# Mutating a minibinder against a PDZ domain-containing protein

The target is a PDZ domain-containing protein from Flavobacteriales.

Target sequence: MNNELPQFKVTLGIMPNYADTKDGMLIDGVSENRPAALAGIRAGDVLTRIGSCEVTEIYSYMNCLSKVNPGDELPITVLRDGEELTVNVKF

Starting binder: NKIKKLEKRYKKSFYDFEKILFEYFEKMSEKEQYKLVFNELRKLGVSEKEAKKIAKQVKGYDYDQVAQAIFYVSQQMLELEKEKIRKNQ

The predicted pose of the binder on its target:
């Protein structure tokens, strides 16, 4: 049994869809007054990039997020209605 | 098939837990948060000793960090059950 957990220094305040998706991570929900909501990210967006880190599904998302430090300001790219949107997120 | 049914069951169970976290976790006291996490780990088949250890480790986490930790454990337990099924077939 592996008792070592991933460590995360920041949060986006989203509810990821944990289904296996190869083209990005669907966002099922967004909490008010958290980094994602404040940047304009919405439920239904597909997360594809955090800074220079590509997101293809939940494991890559967790890996990308693990590299972010409190206070970082990074561009985040989502697909919304087939369009790429890049928003600046303050963690 | 048996493996697909098992995967669906784990996915539904985790989604139900994640919804509780999303709606309620940050409204809970620290003691209630500990109990919620401990109980979910026990439900997944984690030993009492390890469930206590993990529930302590996630103290102070936001709800989405807890969800990620529990998802990680859930997938480890799912793979163990899938391996048992393969050996019996």
């Amino acid at each position: 049994m592996n008792n070592e957990l991933p460590q995360f220094k920041v949060t986006l305040g989203i509810m990821p869809n944990y289904a296996d998706t190869k083209d990005g991570m669907l966002i099922d929900g967004v909490s008010e007054n958290r980094p994602a909501a404040l940047a304009g990210i919405r439920a239904g967006d597909v997360l594809t990039r955090i800074g220079s880190c590509e997101v293809t599904e939940i494991y890559s998302y967790m890996n990308c997020l693990s590299k972010v430090n409190p206070g970082d300001e990074l561009p985040i790219t989502v697909l919304r209605d087939g369009e790429e949107l890049t928003v600046n997120v303050k963690f | 098939n048996k493996i697909k049914k098992l995967e669906k069951r784990y996915k539904k169970s985790f989604y139900d837990f994640e919804k509780i976290l999303f709606e309620y976790f940050e409204k809970m006291s620290e003691k209630e948060q500990y109990k919620l996490v401990f109980n979910e780990l026990r439900k997944l088949g984690v030993s009492e000793k390890e469930a206590k250890k993990i529930a302590k480790q996630v103290k102070g986490y936001d709800y989405d960090q807890v969800a990620q930790a529990i998802f990680y454990v859930s997938q480890q337990m799912l793979e163990l059950e899938k391996e048992k099924i393969r050996k019996n077939q």

All structures and effects on binding here are computed, not measured.

## Around target L5, R34 and Y18

The first candidate mutates the binder from S to G at position 47, V to L at 58 and D to G at 62. S47 has no steady contact, V58 grazes target L5, and D62 forms a salt bridge with target R34. Next to the starting design, the variant is predicted to bind equally well, so the start stays. L58 rests against target L5 while G62 loses the bridge, effects that may cancel or both be small.

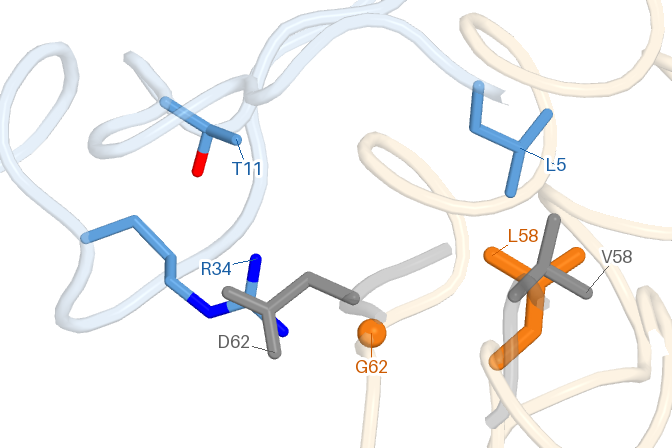
D to G at 62 and V to L at 58, with old side chains gray, new ones orange, and target L5, T11 and R34 blue. In every panel, a dashed line is a polar contact in that particular model; the description keeps to bonds found in a majority of the models.

Next come F to E at position 22, S to L at 47 and F to W at 71. F22 lies against target M15, G29 and V30, and F71 against target Y18, I58 and Y59. This candidate is likely to bind about as well as the start. E22 keeps only M15, while W71 trades Y59 for target M62, its larger ring perhaps compensating.

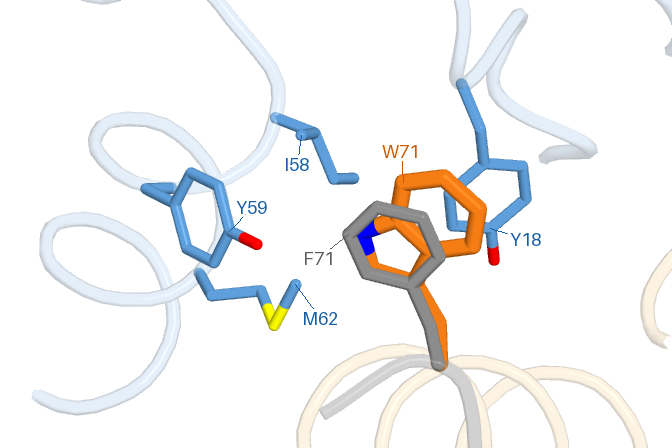
F to W at 71, with target Y18, I58, Y59 and M62.

Y to I at position 15, S to I at 47 and D to L at 62 replace a ring touching target M15 and the acid paired with target R34. Carrying these, the binder probably binds no differently. I15 meets target Y18 and L62 leans on R34, again suggesting a dispensable salt bridge.

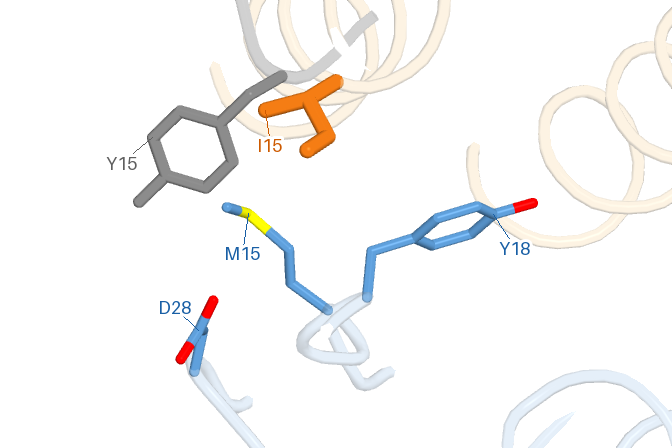
Y to I at 15, with target M15, Y18 and D28.

## Along the target's N-terminal loop and strand

D to A at position 64 removes a carboxylate that touches target T11 and hydrogen-bonds to the backbone of target G13. The mutant should bind much as the start does. A64 keeps only the T11 contact, so the bond seems to add little here.

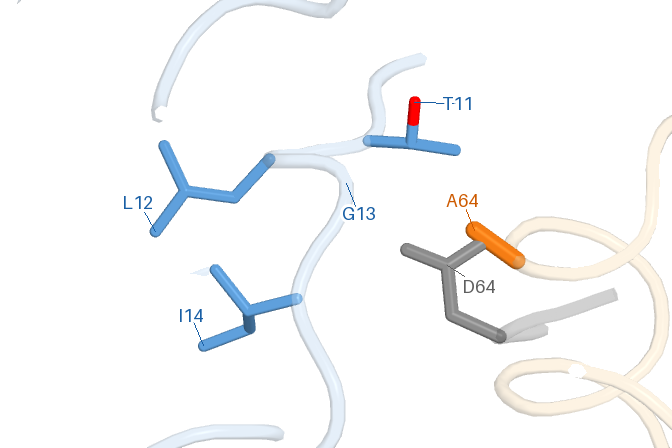
D to A at 64, with target T11 through I14.

Q to E at position 65 charges a residue that touches target T11 and hydrogen-bonds to the backbone of target F8. Next to the start, it is modelled as binding equally well. E65 loses the bond, but new contacts from binder K11 and Y15 may offset that.

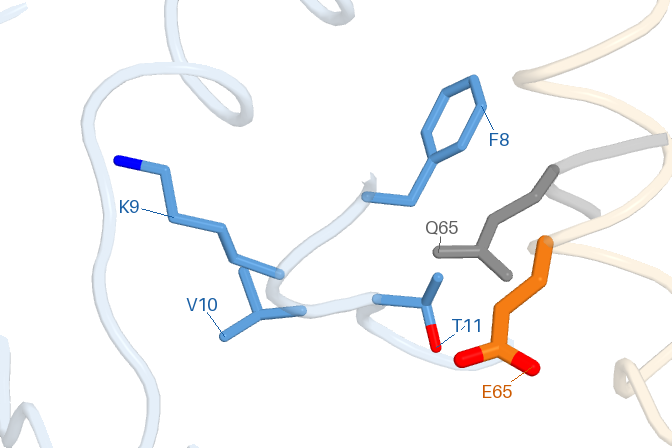
Q to E at 65, with target F8 through T11.

Another candidate combines E to R at position 18, F to Y at 22 and E to L at 50. On the target, E18 touches M15 and Y18, F22 covers M15, G29 and V30, and E50 meets M1. It is likely to bind about as well as the start. R18 keeps M15, Y22 only brushes target S31, and L50 adds target N3. Extra packing around M1 may balance the losses.

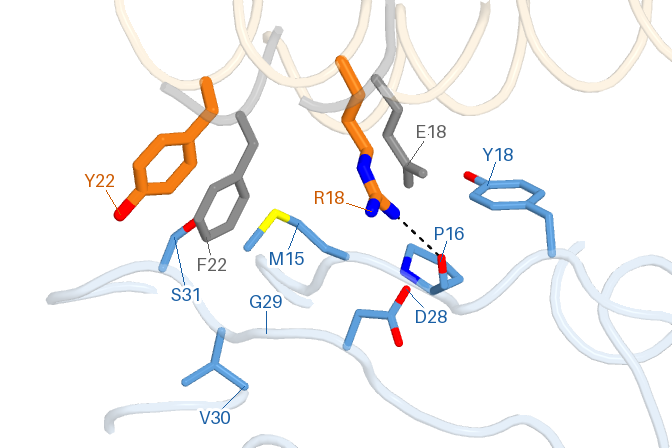
E to R at 18 and F to Y at 22, with target M15, Y18 and G29 through S31.

A to G at position 69 removes a methyl group resting on target L5. With it gone, binding is probably no different, and the start remains the best design so far. G69 skims target L5 and P6, while binder Q57 and Y61 gain contacts with L5, possibly filling in.

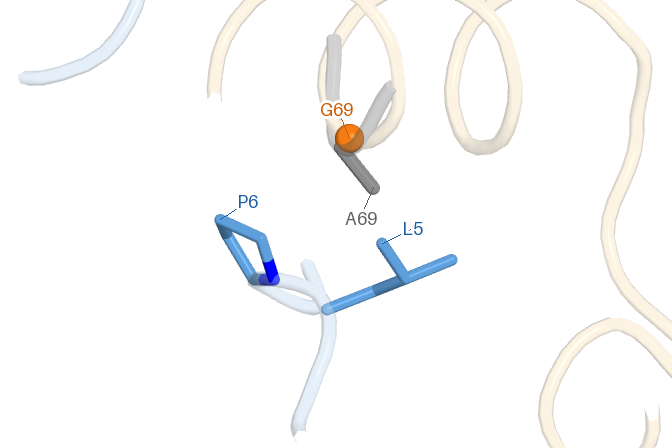
A to G at 69, with target L5 and P6.

## The aromatic residues of binder helices 1 and 4

D to E at position 16 alters a residue with no steady contact, and Y to F at 63 one that hydrogen-bonds to target S31. The mutant should bind more avidly than the start, and both mutations are kept. E16 stays out of contact, while F63 settles against target G13 and S31. A nonpolar ring plausibly fits there without the cost of burying a hydroxyl, though neither mutation is tested alone.

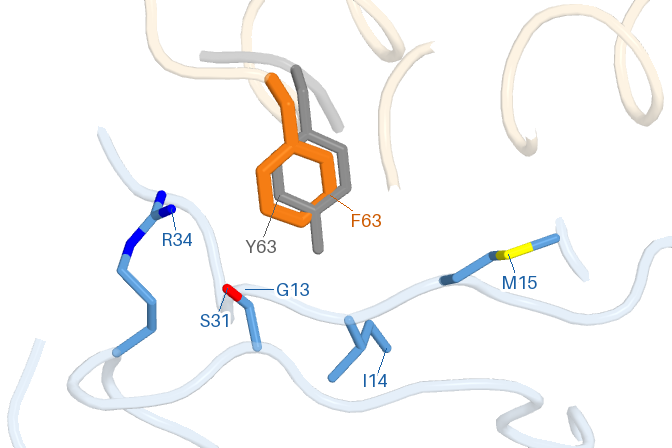
Y to F at 63, with target G13, I14 and S31.

Now come F to I at position 14, F to Y at 71 and M to L at 77. F14 touches target Y18, F71 spans target Y18, I58, Y59 and M62, and M77 grazes target M1. Next to the best design so far, this candidate is predicted to bind better, and all three carry forward. Binder I14 keeps its partner, Y71 keeps only Y59 and M62, and L77 has no steady contact. Binder Y15 gains a hydrogen bond to target N17, which may help, but no single mutation can be credited.

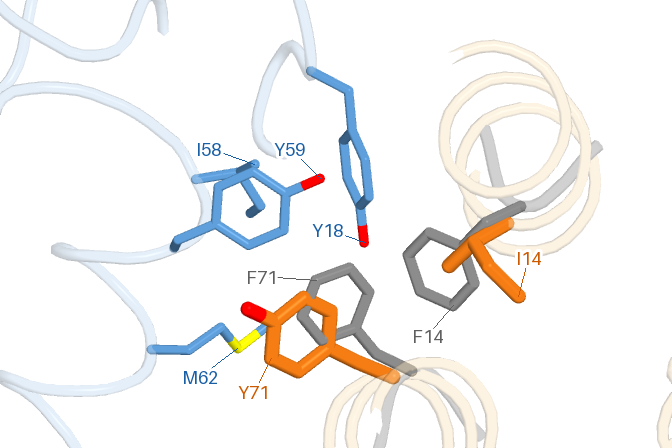
F to Y at 71 and F to I at 14, with target Y18, I58, Y59 and M62.

I to H at position 54 and Y to N at 72 replace residues that brush target L5 and lie on target P6, respectively. The variant is likely to bind far less avidly and is dropped. H54 touches target E4 and L5, and N72 target P6 and F8, but binder Y15 and E18 lose contacts with target M15 through N17. Replacing nonpolar bulk with polar groups may unsettle the helices.

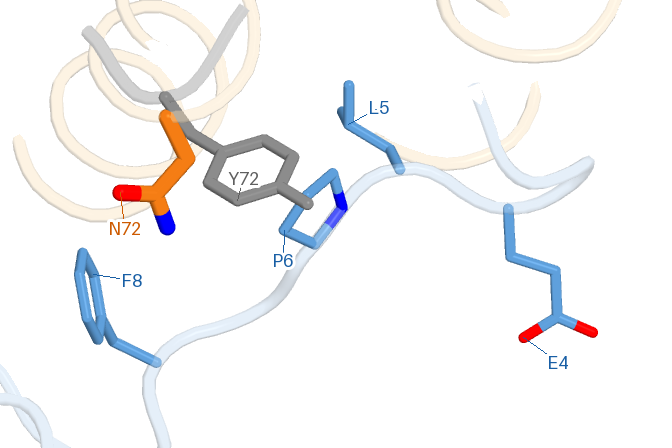
Y to N at 72, with target E4, L5, P6 and F8.

Y to F at position 15 removes only a hydroxyl. By now Y15 lies against target M15, N17 and Y18 and hydrogen-bonds to target N17 and D28. Carrying this mutation, the design is probably a far weaker binder, so tyrosine stays. F15 merely grazes D28, suggesting that the hydroxyl anchors the ring. Isoleucine may have been tolerated earlier because those bonds had not yet formed.

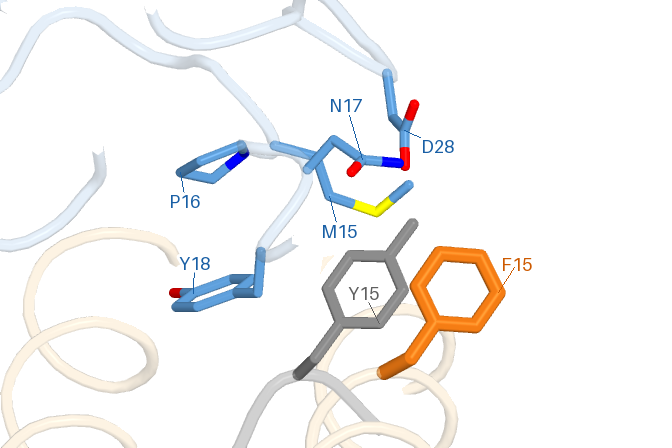
Y to F at 15, with target M15, N17, Y18 and D28.

F to E at position 63 replaces a ring lying on target G13, I14 and S31. The mutant should bind far less avidly and is discarded. E63 forms a salt bridge with target R34, but the ring's packing goes, and binder I14 and E18 lose contacts too. An ion pair apparently cannot substitute for that nonpolar surface.

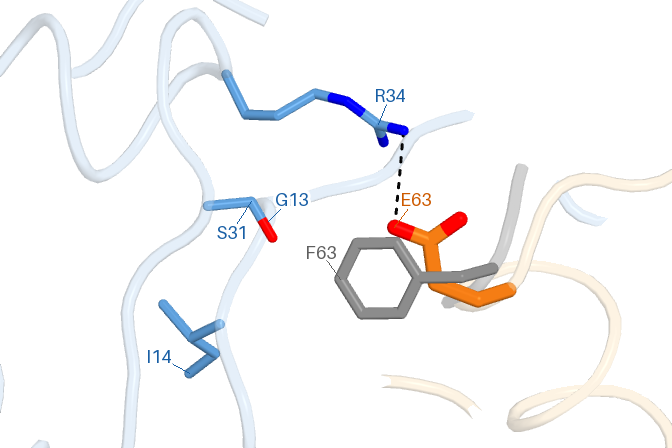
F to E at 63, with target G13, I14, S31 and R34.

Y to F at position 71 reverts a residue touching target Y59 and M62. Next to the best design so far, the variant is computed to bind better and is kept. F71 also reaches target Y18 and I58, so this largely hydrophobic patch seems to prefer a ring without a hydroxyl. The earlier triple mutant probably improved despite Y71.

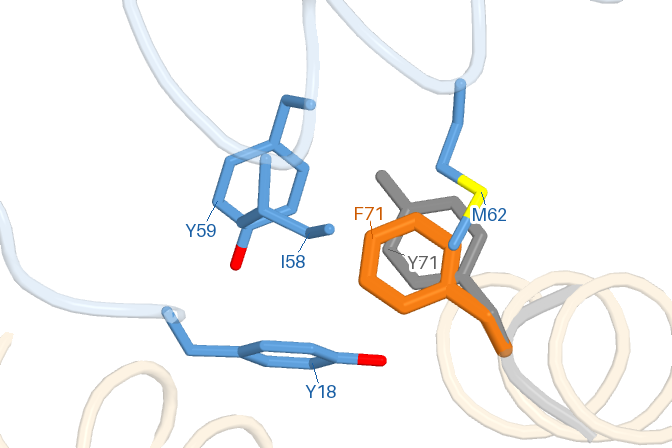
Y to F at 71, with target Y18, I58, Y59 and M62.

## Facing target F8, M15 and M62

A to V at position 69 enlarges a side chain now touching target F8. The candidate is likely to bind about as well as the best design so far, so alanine stays. V69 adds target L5, but with glycine also tolerated, modest size changes seem unimportant here.

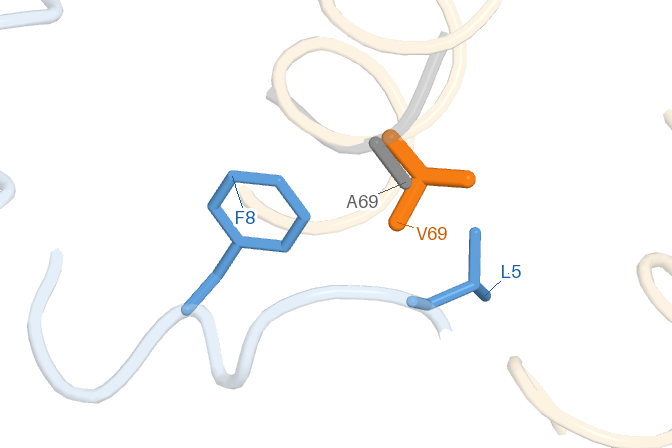
A to V at 69, with target L5 and F8.

The next mutations are E to Y at position 18, F to Y at 63 and D to G at 64. E18 touches target M15 and P16 and hydrogen-bonds to target Y18, F63 covers target G13 and I14, and D64 engages target T11, G13 and R34. Carrying all three, the design is probably a weaker binder, and none is kept. Binder Y18 reaches target M62 and Y63 hydrogen-bonds to target G13, I14 and S31, but G64 only skims T11. Burying Y63's hydroxyl, or putting flexible glycine in a helix, may outweigh the new bonds.

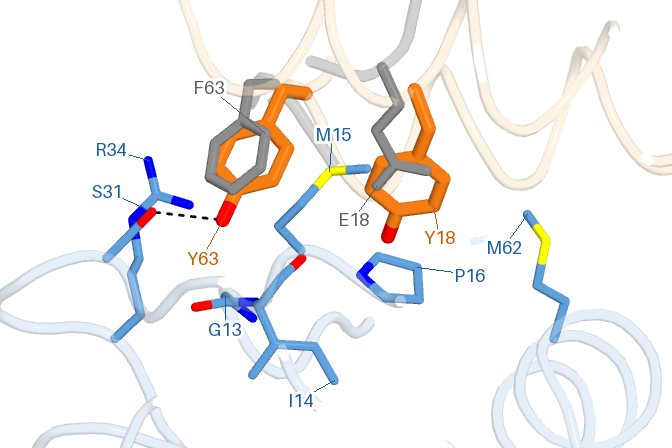
E to Y at 18 and F to Y at 63, with target G13 through P16, S31 and M62.

E to Y at position 18 is then combined with I to F at 14 and E to Y at 23. Binder E18 has the contacts just described, binder I14 touches target Y18, and E23 has no steady partner. The mutant should bind more avidly than the best design so far and replaces it. F14 meets target I58, Y59 and M62, and Y23 target M15. Binder Y18 hydrogen-bonds to the backbone of target I14 and contacts target M15, P16, I58 and M62. Together the rings plausibly cover a hydrophobic surface running from strand to helix, though their individual shares are unknown.

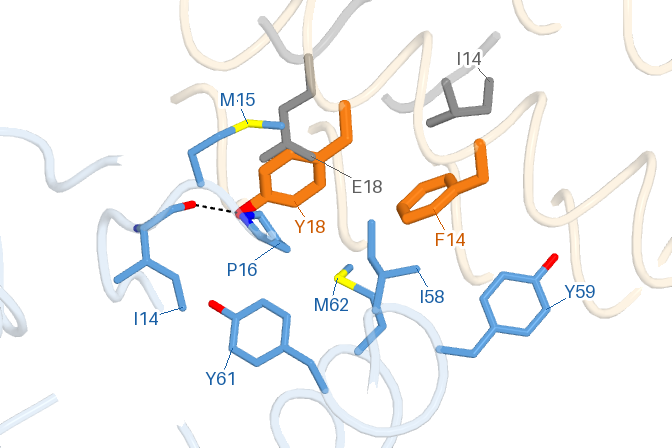
E to Y at 18 and I to F at 14, with target I14, M15, P16, I58, Y59 and M62.

## The whole interface

That candidate is the best overall, predicted to bind far better than the start. Its net changes give the binder E16, Y18, Y23, F63 and L77.

Final binder: NKIKKLEKRYKKSFYEFYKILFYYFEKMSEKEQYKLVFNELRKLGVSEKEAKKIAKQVKGYDFDQVAQAIFYVSQQLLELEKEKIRKNQ

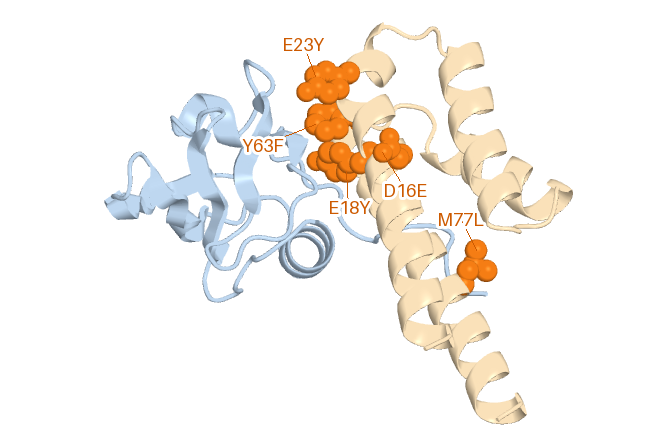
The final complex, with the target pale blue, the binder pale orange and side chains that differ from the start as orange spheres.

The predictions favor aromatic binder residues over target M15, I58, Y59 and M62: F14, Y18 and Y23 as a group, and phenylalanine rather than tyrosine at 71. They also favor phenylalanine at 63 against target G13, and tyrosine over phenylalanine at 15, although its bond to target N17 is absent from the final model. Binder D62, D64 and Q65 line the interface but appear replaceable in the starting design.

The changes to avoid, by these predictions, are glutamate at binder position 63, phenylalanine at 15, H54 together with N72, and Y63 together with G64. Added hydrogen bonds and salt bridges seem a poor trade when they cost the packing of these rings.